# Mutating an antibody against a bacterial nucleotidyl transferase domain

The target is a bacterial protein containing a polymerase nucleotidyl transferase domain. Its binding site spans loops, strands and helices, mixing charged and hydrophobic residues.

Target sequence: MTDRLTIDREALAAFCRSNGIRKLSLFGSALRDDFGPESDVDVLVEFEEGVRPSLLTLAGLEARLRPFFGGRRVDLGRPEDLHPALADRIMRSAERQYERA

Starting antibody Fv: VH: DVQLQESGPSLVKPSQTLSLTCSVTGDSIASDSWSWIRKFPGNRLEYMGYVTVFGKIYYNPSLKSRISITRDTSKNQYYLDLNSVTTEDTATYYCANRQRFYWGQGTLVTVSA VL: DIVLTQSPATLSVTPGNSVSLSCRASQSVGSALHWYQQKSHESPRLLIKYASRRASGIPSRFRGRGRGTRFRLSINSVETEDFGMYFCQQVKERISTFGGGTKLEIK

Folding the sequences together gives this model.
């Protein structure tokens, strides 16, 4: 486990607040022992009530999140973008990085 | 451990669609990213594309007009369709886990009149 | 596309001797390079990930080094099971590319 993410939480919190993000979590490869310097980072976001980003906005957020994860590629999605049969399992195992107080 | 197995026809005629299935055991395909890769005669490898945990798909630009990758999470399978094949599409086709380095055994598909 | 050039194309070696295989990238891939071994009728086997990290179960005689555009795979004291094809793969981009391979064969 030599390439654990070190995340600037203050900067991430500011990013999330200015983009209407209520909660941001990691799952998948980022939580595994085989995570490496060019691994994709699987990210779940929940938006504040009433915030409904377009697909283009989500793609933009995906690109702008890369600096927080060592420049790695980010695969960004919402809980509703997960397959329904696995969403609960994935969300229970996800590791929170930011949540609005 | 995760195991992958390719299946489909070994012979396809030119102009037809090559269709392959990857069956995965040991993990759910909805929880990870999965690739198709092929090896031509003469040992050249080509990365064809992959599907993410969210079902988003990325294709090799050289194949974009002909390739389709889909998945069926209930069967724990994902698929490759390659349209309008020619003899130059003759290759051994592999399915693979994108980030954990598990590969299937490969299946030779010959495109011949 | 990032082009990976492997050399030599074929490398003949007597078992017990050591070899070094080259992979050169047309542009920097940082450490985002993997090495595979593939024997006849088998799937590729990961040897080295991220330029220098041996994969699980890989003997210490396999060593990778390099960064940027120049990478090498060393095999110290080649054993008879080591003969076969060796490929490098860049994973810097979403759609990766592979080198053309080096065939390691008995002298």
């Amino acid at each position: 486990m030599t390439d654990r993410l070190t995340i600037d939480r203050e900067a991430l919190a500011a990013f999330c607040r200015s983009n209407g993000i209520r909660k941001l979590s990691l799952f998948g490869s980022a939580l595994r022992d085989d995570f490496g310097p060019e691994s994709d980072v699987d990210v779940l976001v929940e938006f504040e009530e009433g915030v409904r980003p377009s697909l283009l906005t989500l793609a933009g957020l995906e690109a702008r999140l890369r600096p927080f994860f060592g420049g790695r590629r980010v695969d960004l999605g919402r809980p509703e973008d997960l397959h329904p049969a696995l969403a609960d399992r994935i969300m229970r195992s996800a590791e929170r990085q930011y949540e609005r107080a | 451990d995760v195991q992958l197995q390719e299946s489909g026809p070994s012979l396809v005629k030119p102009s037809q669609t090559l269709s392959l299935t990857c069956s995965v055991t040991g993990d759910s395909i909805a929880s990870d990213s999965w690739s198709w890769i092929r090896k031509f005669p003469g040992n050249r490898l080509e990365y064809m594309g992959y599907v993410t945990v969210f079902g988003k798909i990325y294709y090799n630009p050289s194949l974009k007009s002909r390739i389709s990758i889909t998945r069926d999470t209930s069967k724990n399978q994902y698929y490759l369709d390659l349209n309008s094949v020619t003899t130059e599409d003759t290759a051994t086709y592999y399915c693979a886990n994108r980030q954990r380095f598990y590969w299937g055994q490969g299946t030779l598909v010959t495109v011949s009149a | 596309d990032i082009v990976l050039t492997q050399s030599p194309a074929t490398l003949s070696v007597t078992p017990g001797n050591s070899v070094s295989l080259s992979c050169r990238a047309s542009q920097s891939v940082g450490s985002a390079l993997h090495w595979y071994q593939q024997k006849s009728h088998e799937s590729p086997r990961l040897l080295i990930k991220y330029a220098s990290r041996r994969a699980s179960g890989i003997p210490s005689r396999f060593r990778g080094r390099g960064r940027g555009t120049r990478f090498r795979l060393s095999i110290n004291s080649v054993e008879t099971e080591d003969f076969g094809m060796y490929f490098c793969q860049q994973v810097k981009e979403r759609i990766s590319t592979f080198g053309g391979g080096t065939k390691l064969e008995i002298k």

Numbering runs sequentially along each chain. None of these antibodies was made or assayed, so structures and outcomes alike are computed. Each trial mutates the template, the best design so far, which stays in place unless a replacement is named.

## Trial 1. What do heavy-chain Y58G and light-chain R53K do?

Prediction: Binding is essentially unchanged. Heavy-chain Y58 only grazed the target, while the lysine in CDR-L2 gives up arginine's salt bridge to target D3. Heavy-chain R98 gains a bridge to target D75, possibly compensating.

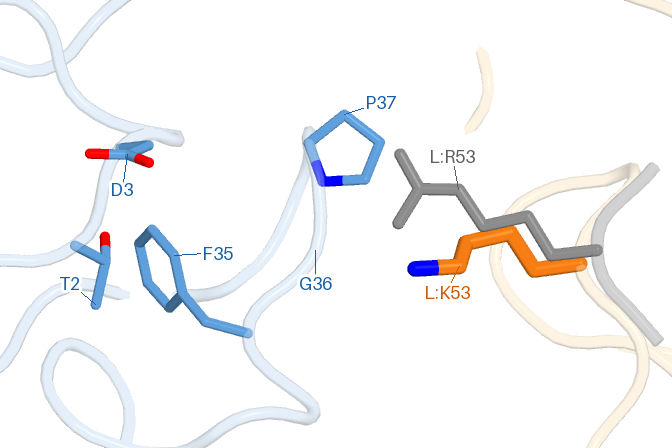
Light-chain R53K near target D3, with the old side chain gray, the new one orange and target residues blue. These views use one predicted model apiece and draw its polar contacts as dashes; some don't hold up in repeat predictions, and the text doesn't count them.

## Trial 2. How do heavy-chain S28G and Y50I fare?

Prediction: There is no appreciable gain or loss. The serine in CDR-H1 brushed target L86, and the tyrosine in CDR-H2 brushed target D40. Neither replacement makes steady contact, but there was apparently little to lose.

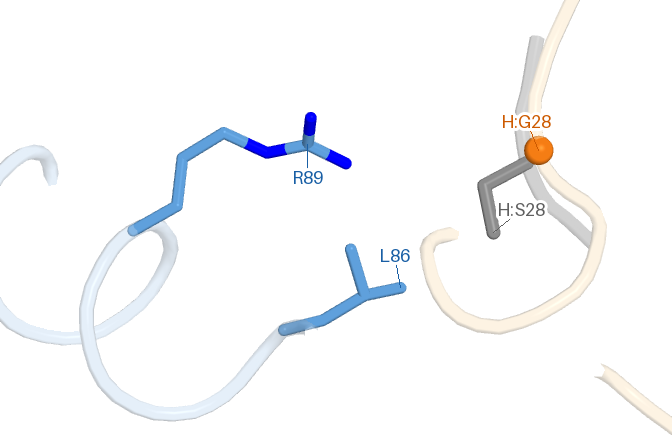
Heavy-chain S28G beside target L86 and R89.

## Trial 3. What follows from heavy-chain D32Y and light-chain K92S?

Prediction: The pair is predicted to diminish binding, and no reliable pose emerges. Heavy-chain D32 formed a salt bridge with target R32, as light-chain K92 did with target E38. Removing both charges may explain the loss.

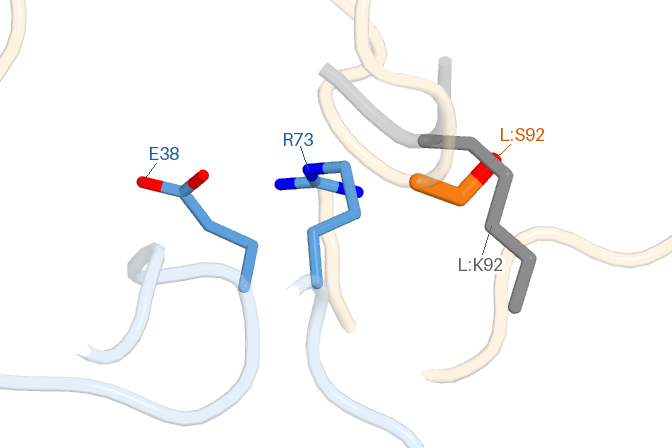
Light-chain K92S with target E38 and R73.

## Trial 4. What about heavy-chain F54W with Q99Y?

Prediction: A large loss is predicted, with the antibody's placement uncertain. Heavy-chain F54 in CDR-H2 nestled among target F27, L44, L76 and L82, while Q99 in CDR-H3 hydrogen-bonded to target S29 and the D40 backbone. Two bulkier side chains may be hard to accommodate together.

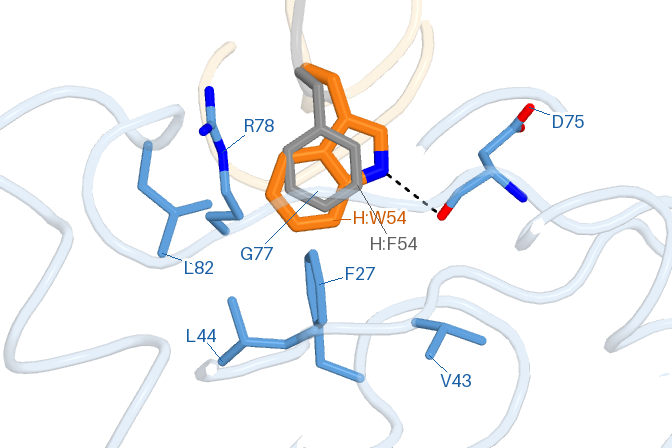
Heavy-chain F54W among target F27, L44 and L82.

## Trial 5. What do heavy-chain S33E and light-chain R94S change?

Prediction: Binding stays about level. The glutamate lands near acidic target D40, D42 and D75, and the serine in CDR-L3 loses arginine's salt bridges to target E62 and D75. Both look unfavorable, but heavy-chain K56 now pairs with target D75, perhaps offsetting them.

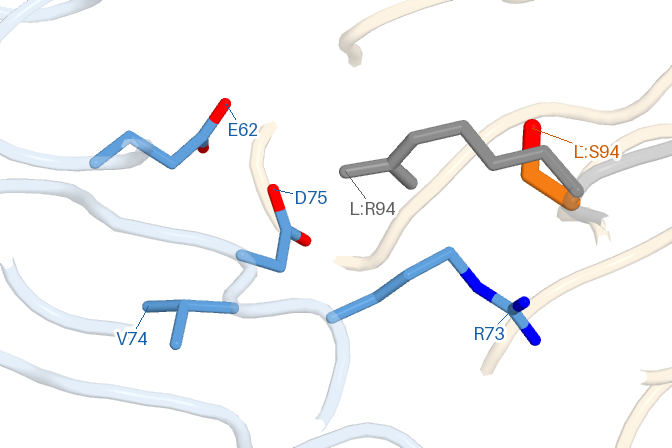
Light-chain R94S near target E62, R73 and D75.

## Trial 6. How does heavy-chain Q99Y fare with light-chain E93K?

Prediction: This is a predicted loss. The tyrosine rests against target S29 and D40 and hydrogen-bonds to D40, but glutamine's bonds to S29 and the D40 backbone disappear. Light-chain position 93 only skims target R73 either way, so suspicion falls on the tyrosine, without proof.

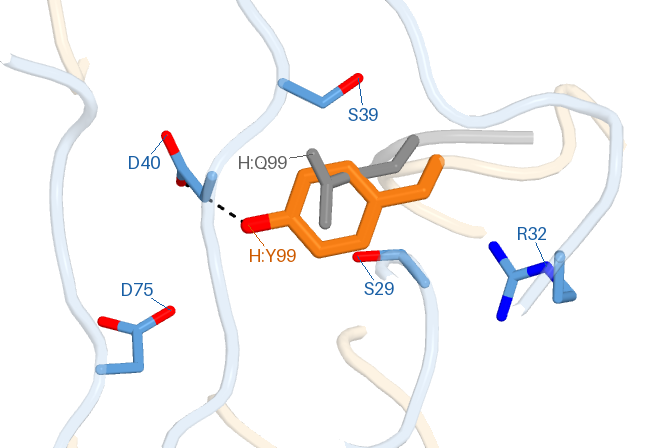
Heavy-chain Q99Y beside target S29 and D40.

## Trial 7. What comes of heavy-chain F54Y and R100K with light-chain K92I and E93Y?

Prediction: The set is predicted to diminish binding sharply, leaving no dependable pose. It adds a hydroxyl to the ring in the hydrophobic patch, replaces an arginine lying against target R32 and removes the charge paired with target E38. Any of these could contribute.

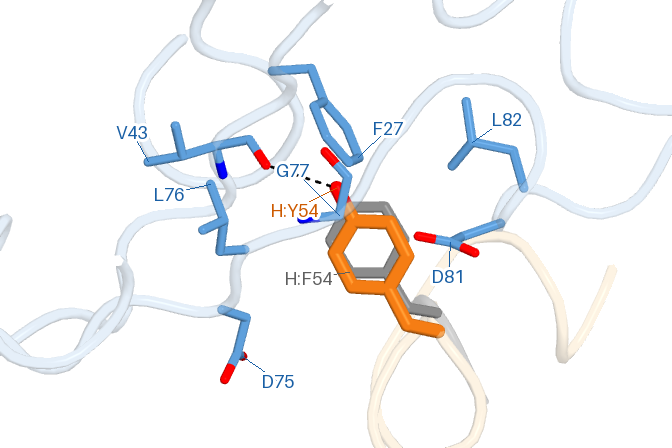
Heavy-chain F54Y among target F27, L76 and L82.

## Trial 8. What happens with heavy-chain S31V and F54I?

Prediction: Another large loss is predicted, again without a trustworthy pose. The serine had only fleeting contact with target L86 and R89, whereas the phenylalanine packed extensively. Branched isoleucine may be a poor substitute for a flat ring, although the valine could share responsibility.

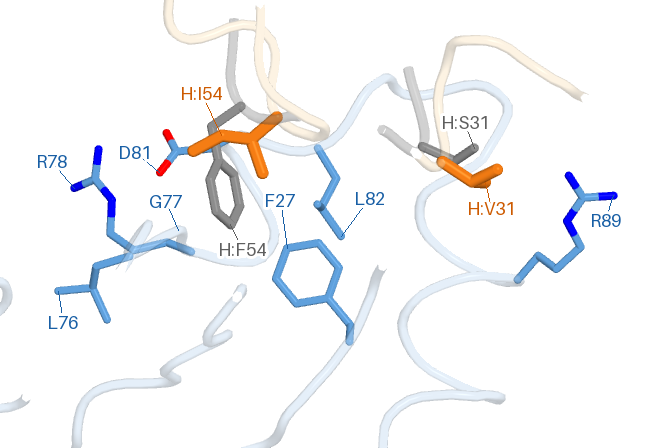
Heavy-chain F54I and S31V with target F27, L82 and R89.

## Trial 9. What do heavy-chain S28D and light-chain G30R do?

Prediction: They are predicted to boost binding greatly. The aspartate settles against target L86, which serine only brushed. In CDR-L1, where glycine had no lasting contact, arginine forms a salt bridge with target E38 as light-chain K92 loses its own. Either mutation may drive the gain, and this design becomes the template.

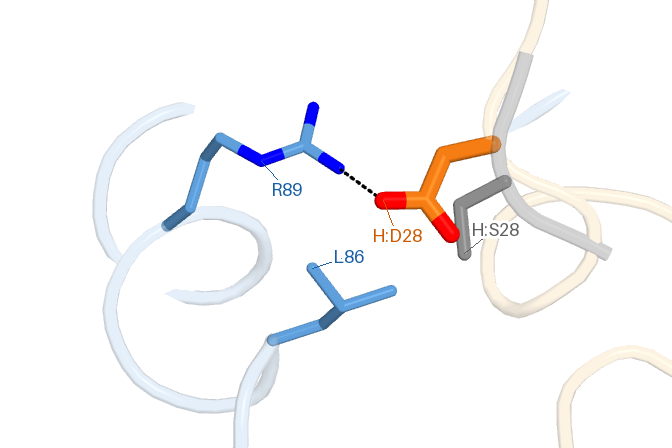
Heavy-chain S28D beside target L86 and R89.

## Trial 10. How do heavy-chain S31W and R100Q fare?

Prediction: The result is a large predicted loss. Tryptophan adds packing against target R89 and I90, but glutamine lacks arginine's contact with target R32. Neighboring heavy-chain Q99 also lets go of target S29 and D40, suggesting that CDR-H3 is displaced.

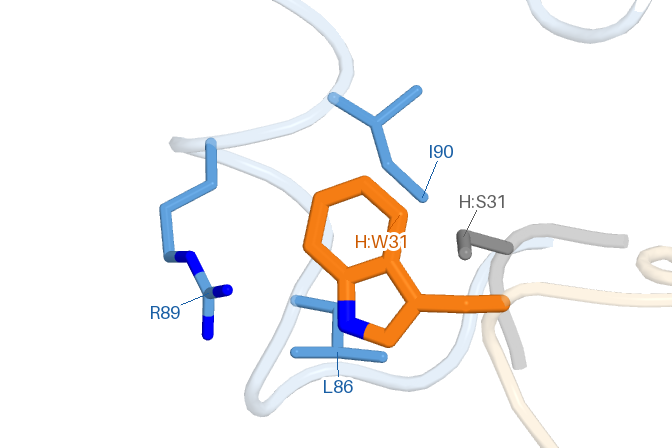
Heavy-chain S31W near target L86, R89 and I90.

## Trial 11. What about heavy-chain Q99S with light-chain V91I?

Prediction: This pair yields a predicted gain. The small serine trades glutamine's contacts around target S29 and D40 for a hydrogen bond to target R32. The isoleucine in CDR-L3 keeps valine's backbone bond to target R73, and its extra carbon plausibly helps it reach target E38. Both mutations enter the template.

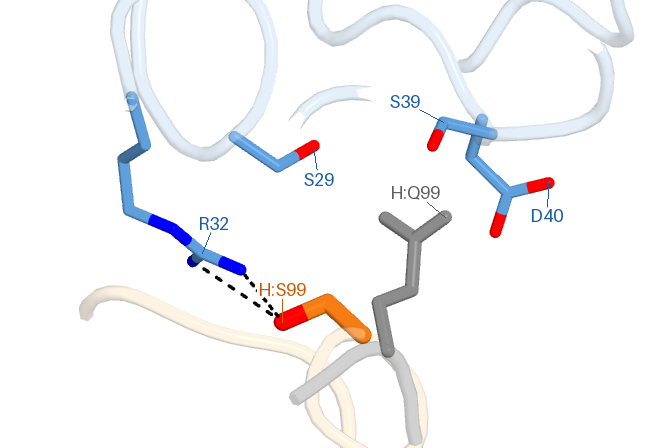
Heavy-chain Q99S among target S29, R32 and D40.

## Trial 12. What do light-chain A32G and E93Q change?

Prediction: Binding hardly moves. Losing alanine's methyl group loosens contact with target E38, while glutamine, like glutamate before it, stays at the fringe of target R73.

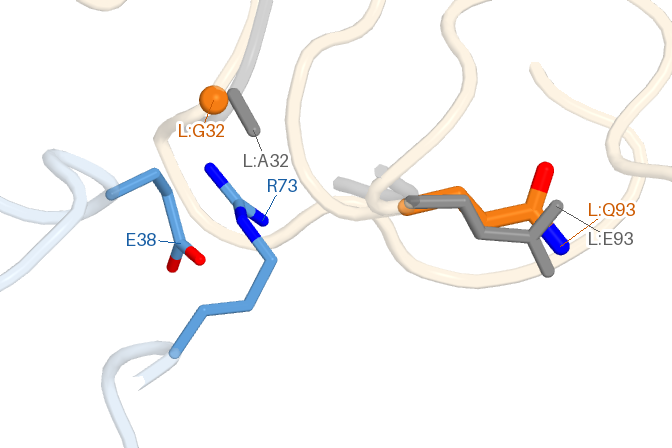
Light-chain A32G and E93Q with target E38 and R73.

## Trial 13. What if heavy-chain I29V and T52N accompany light-chain A32G and E93Q?

Prediction: The combination is predicted to boost binding. Asparagine lies against target D75 as threonine did, and heavy-chain position 29 still makes no steady contact, but neighboring D28 gains a salt bridge to target R89. Since the light-chain pair was neutral alone, the heavy-chain pair probably matters, perhaps by adjusting the loops. All four join the template.

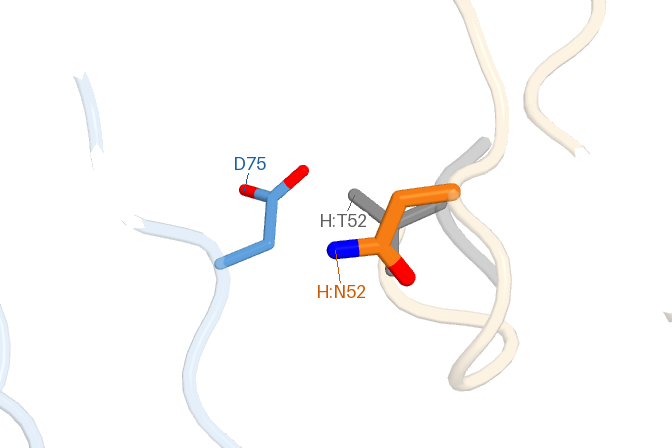
Heavy-chain T52N beside target D75.

## Trial 14. What follows from heavy-chain V53L and R98S?

Prediction: Binding suffers a large predicted loss. Leucine preserves valine's packing on target F27, but serine forfeits the salt bridge from CDR-H3 to target D40. Heavy-chain S99 also loses its bond to target R32. The missing arginine is the likelier cause, though it is not tested alone.

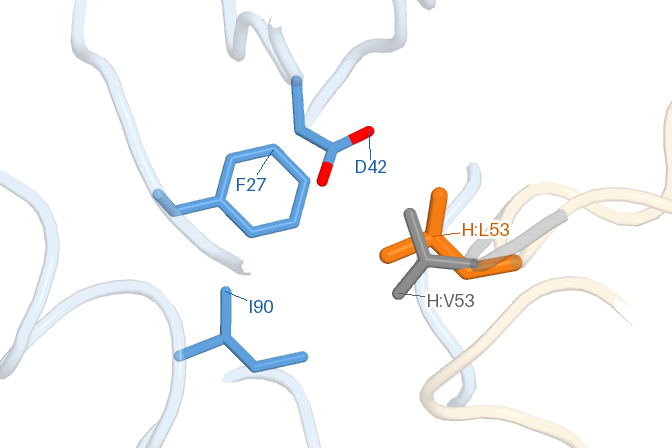
Heavy-chain V53L near target F27, D42 and I90.

## Trial 15. How do heavy-chain D28S, N52T and S99N fare with light-chain R30G?

Prediction: No clear change results. Three mutations restore starting residues, removing salt bridges to target R89 and E38, and the new asparagine touches target S29 instead of bonding to R32. Heavy-chain D27 and S31 now engage target R89, possibly compensating. The two charges introduced in trial 9 therefore seem dispensable in this setting.

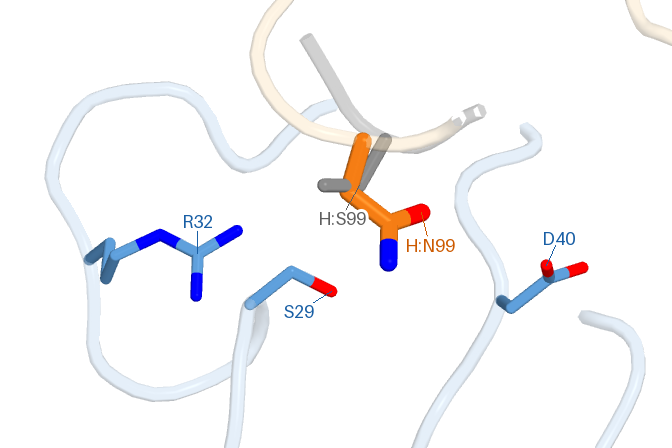
Heavy-chain S99N among target S29, R32 and D40.

## Trial 16. What comes of heavy-chain F54W and R100I with light-chain V29P and S31G?

Prediction: These are predicted to diminish binding. Tryptophan reaches target R78 and bonds to the D75 backbone but leaves L44. Isoleucine loses arginine's contact with target R32 and its salt bridge to D34, which may contribute. Both light-chain positions remain peripheral.

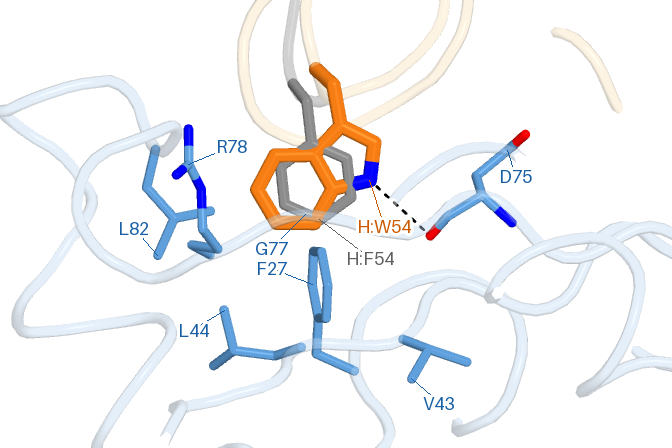
Heavy-chain F54W with target F27, L44, D75 and R78.

## Trial 17. What does heavy-chain F54W do with light-chain S31D?

Prediction: The outcome is a predicted loss. Tryptophan keeps phenylalanine's partners and adds target R78 and a bond to the D75 backbone, so its contacts do not explain the result. The aspartate sits near the target's acidic E38 loop, which may repel it. Elsewhere, light-chain R94 loses its bridge to target E62.

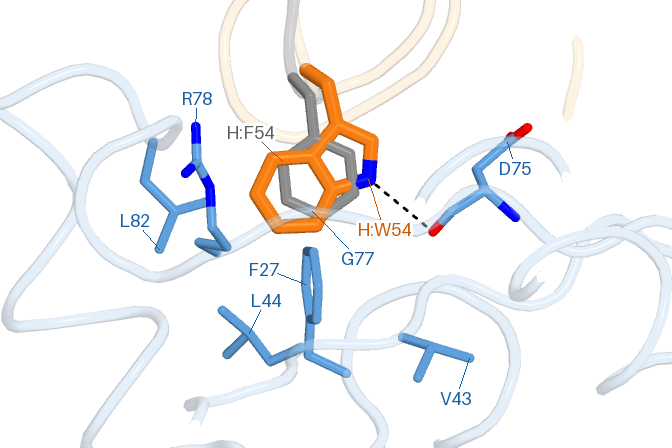
Heavy-chain F54W amid target F27, L44, R78 and L82.

## What does this target want from a binder?

The best design comes from trial 13. It carries heavy-chain S28D, I29V, T52N and Q99S with light-chain G30R, A32G, V91I and E93Q. Its interface is confidently modelled, and it shows a large predicted gain over the start.

Final sequence: VH: DVQLQESGPSLVKPSQTLSLTCSVTGDDVASDSWSWIRKFPGNRLEYMGYVNVFGKIYYNPSLKSRISITRDTSKNQYYLDLNSVTTEDTATYYCANRSRFYWGQGTLVTVSA VL: DIVLTQSPATLSVTPGNSVSLSCRASQSVRSGLHWYQQKSHESPRLLIKYASRRASGIPSRFRGRGRGTRFRLSINSVETEDFGMYFCQQIKQRISTFGGGTKLEIK

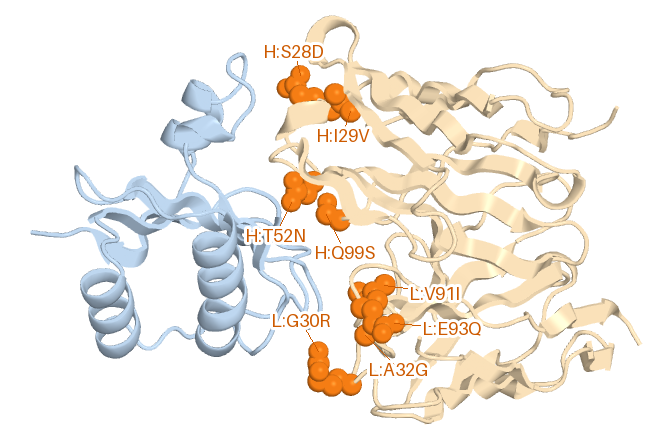
The final complex, with the target pale blue, the antibody pale orange and side chains that differ from the start as orange spheres.

The predictions favor phenylalanine at heavy-chain 54, against target F27, L44, L76 and L82. Around it, they favor complementary charges: heavy-chain D32 facing target R32, and heavy-chain R98 and R100 facing target D40 and D34. A small polar residue suits heavy-chain 99, while light-chain I91 and Y50 pack along the target's E38 loop. Salt bridges from heavy-chain D28 and light-chain R30, R53 and R94 fit the surface but appear replaceable.

The predictions argue against tryptophan, tyrosine or isoleucine at heavy-chain 54, tyrosine at heavy-chain 99, and replacing heavy-chain D32, R98 or R100. Each of those changes came with other mutations, so their individual costs remain inferences.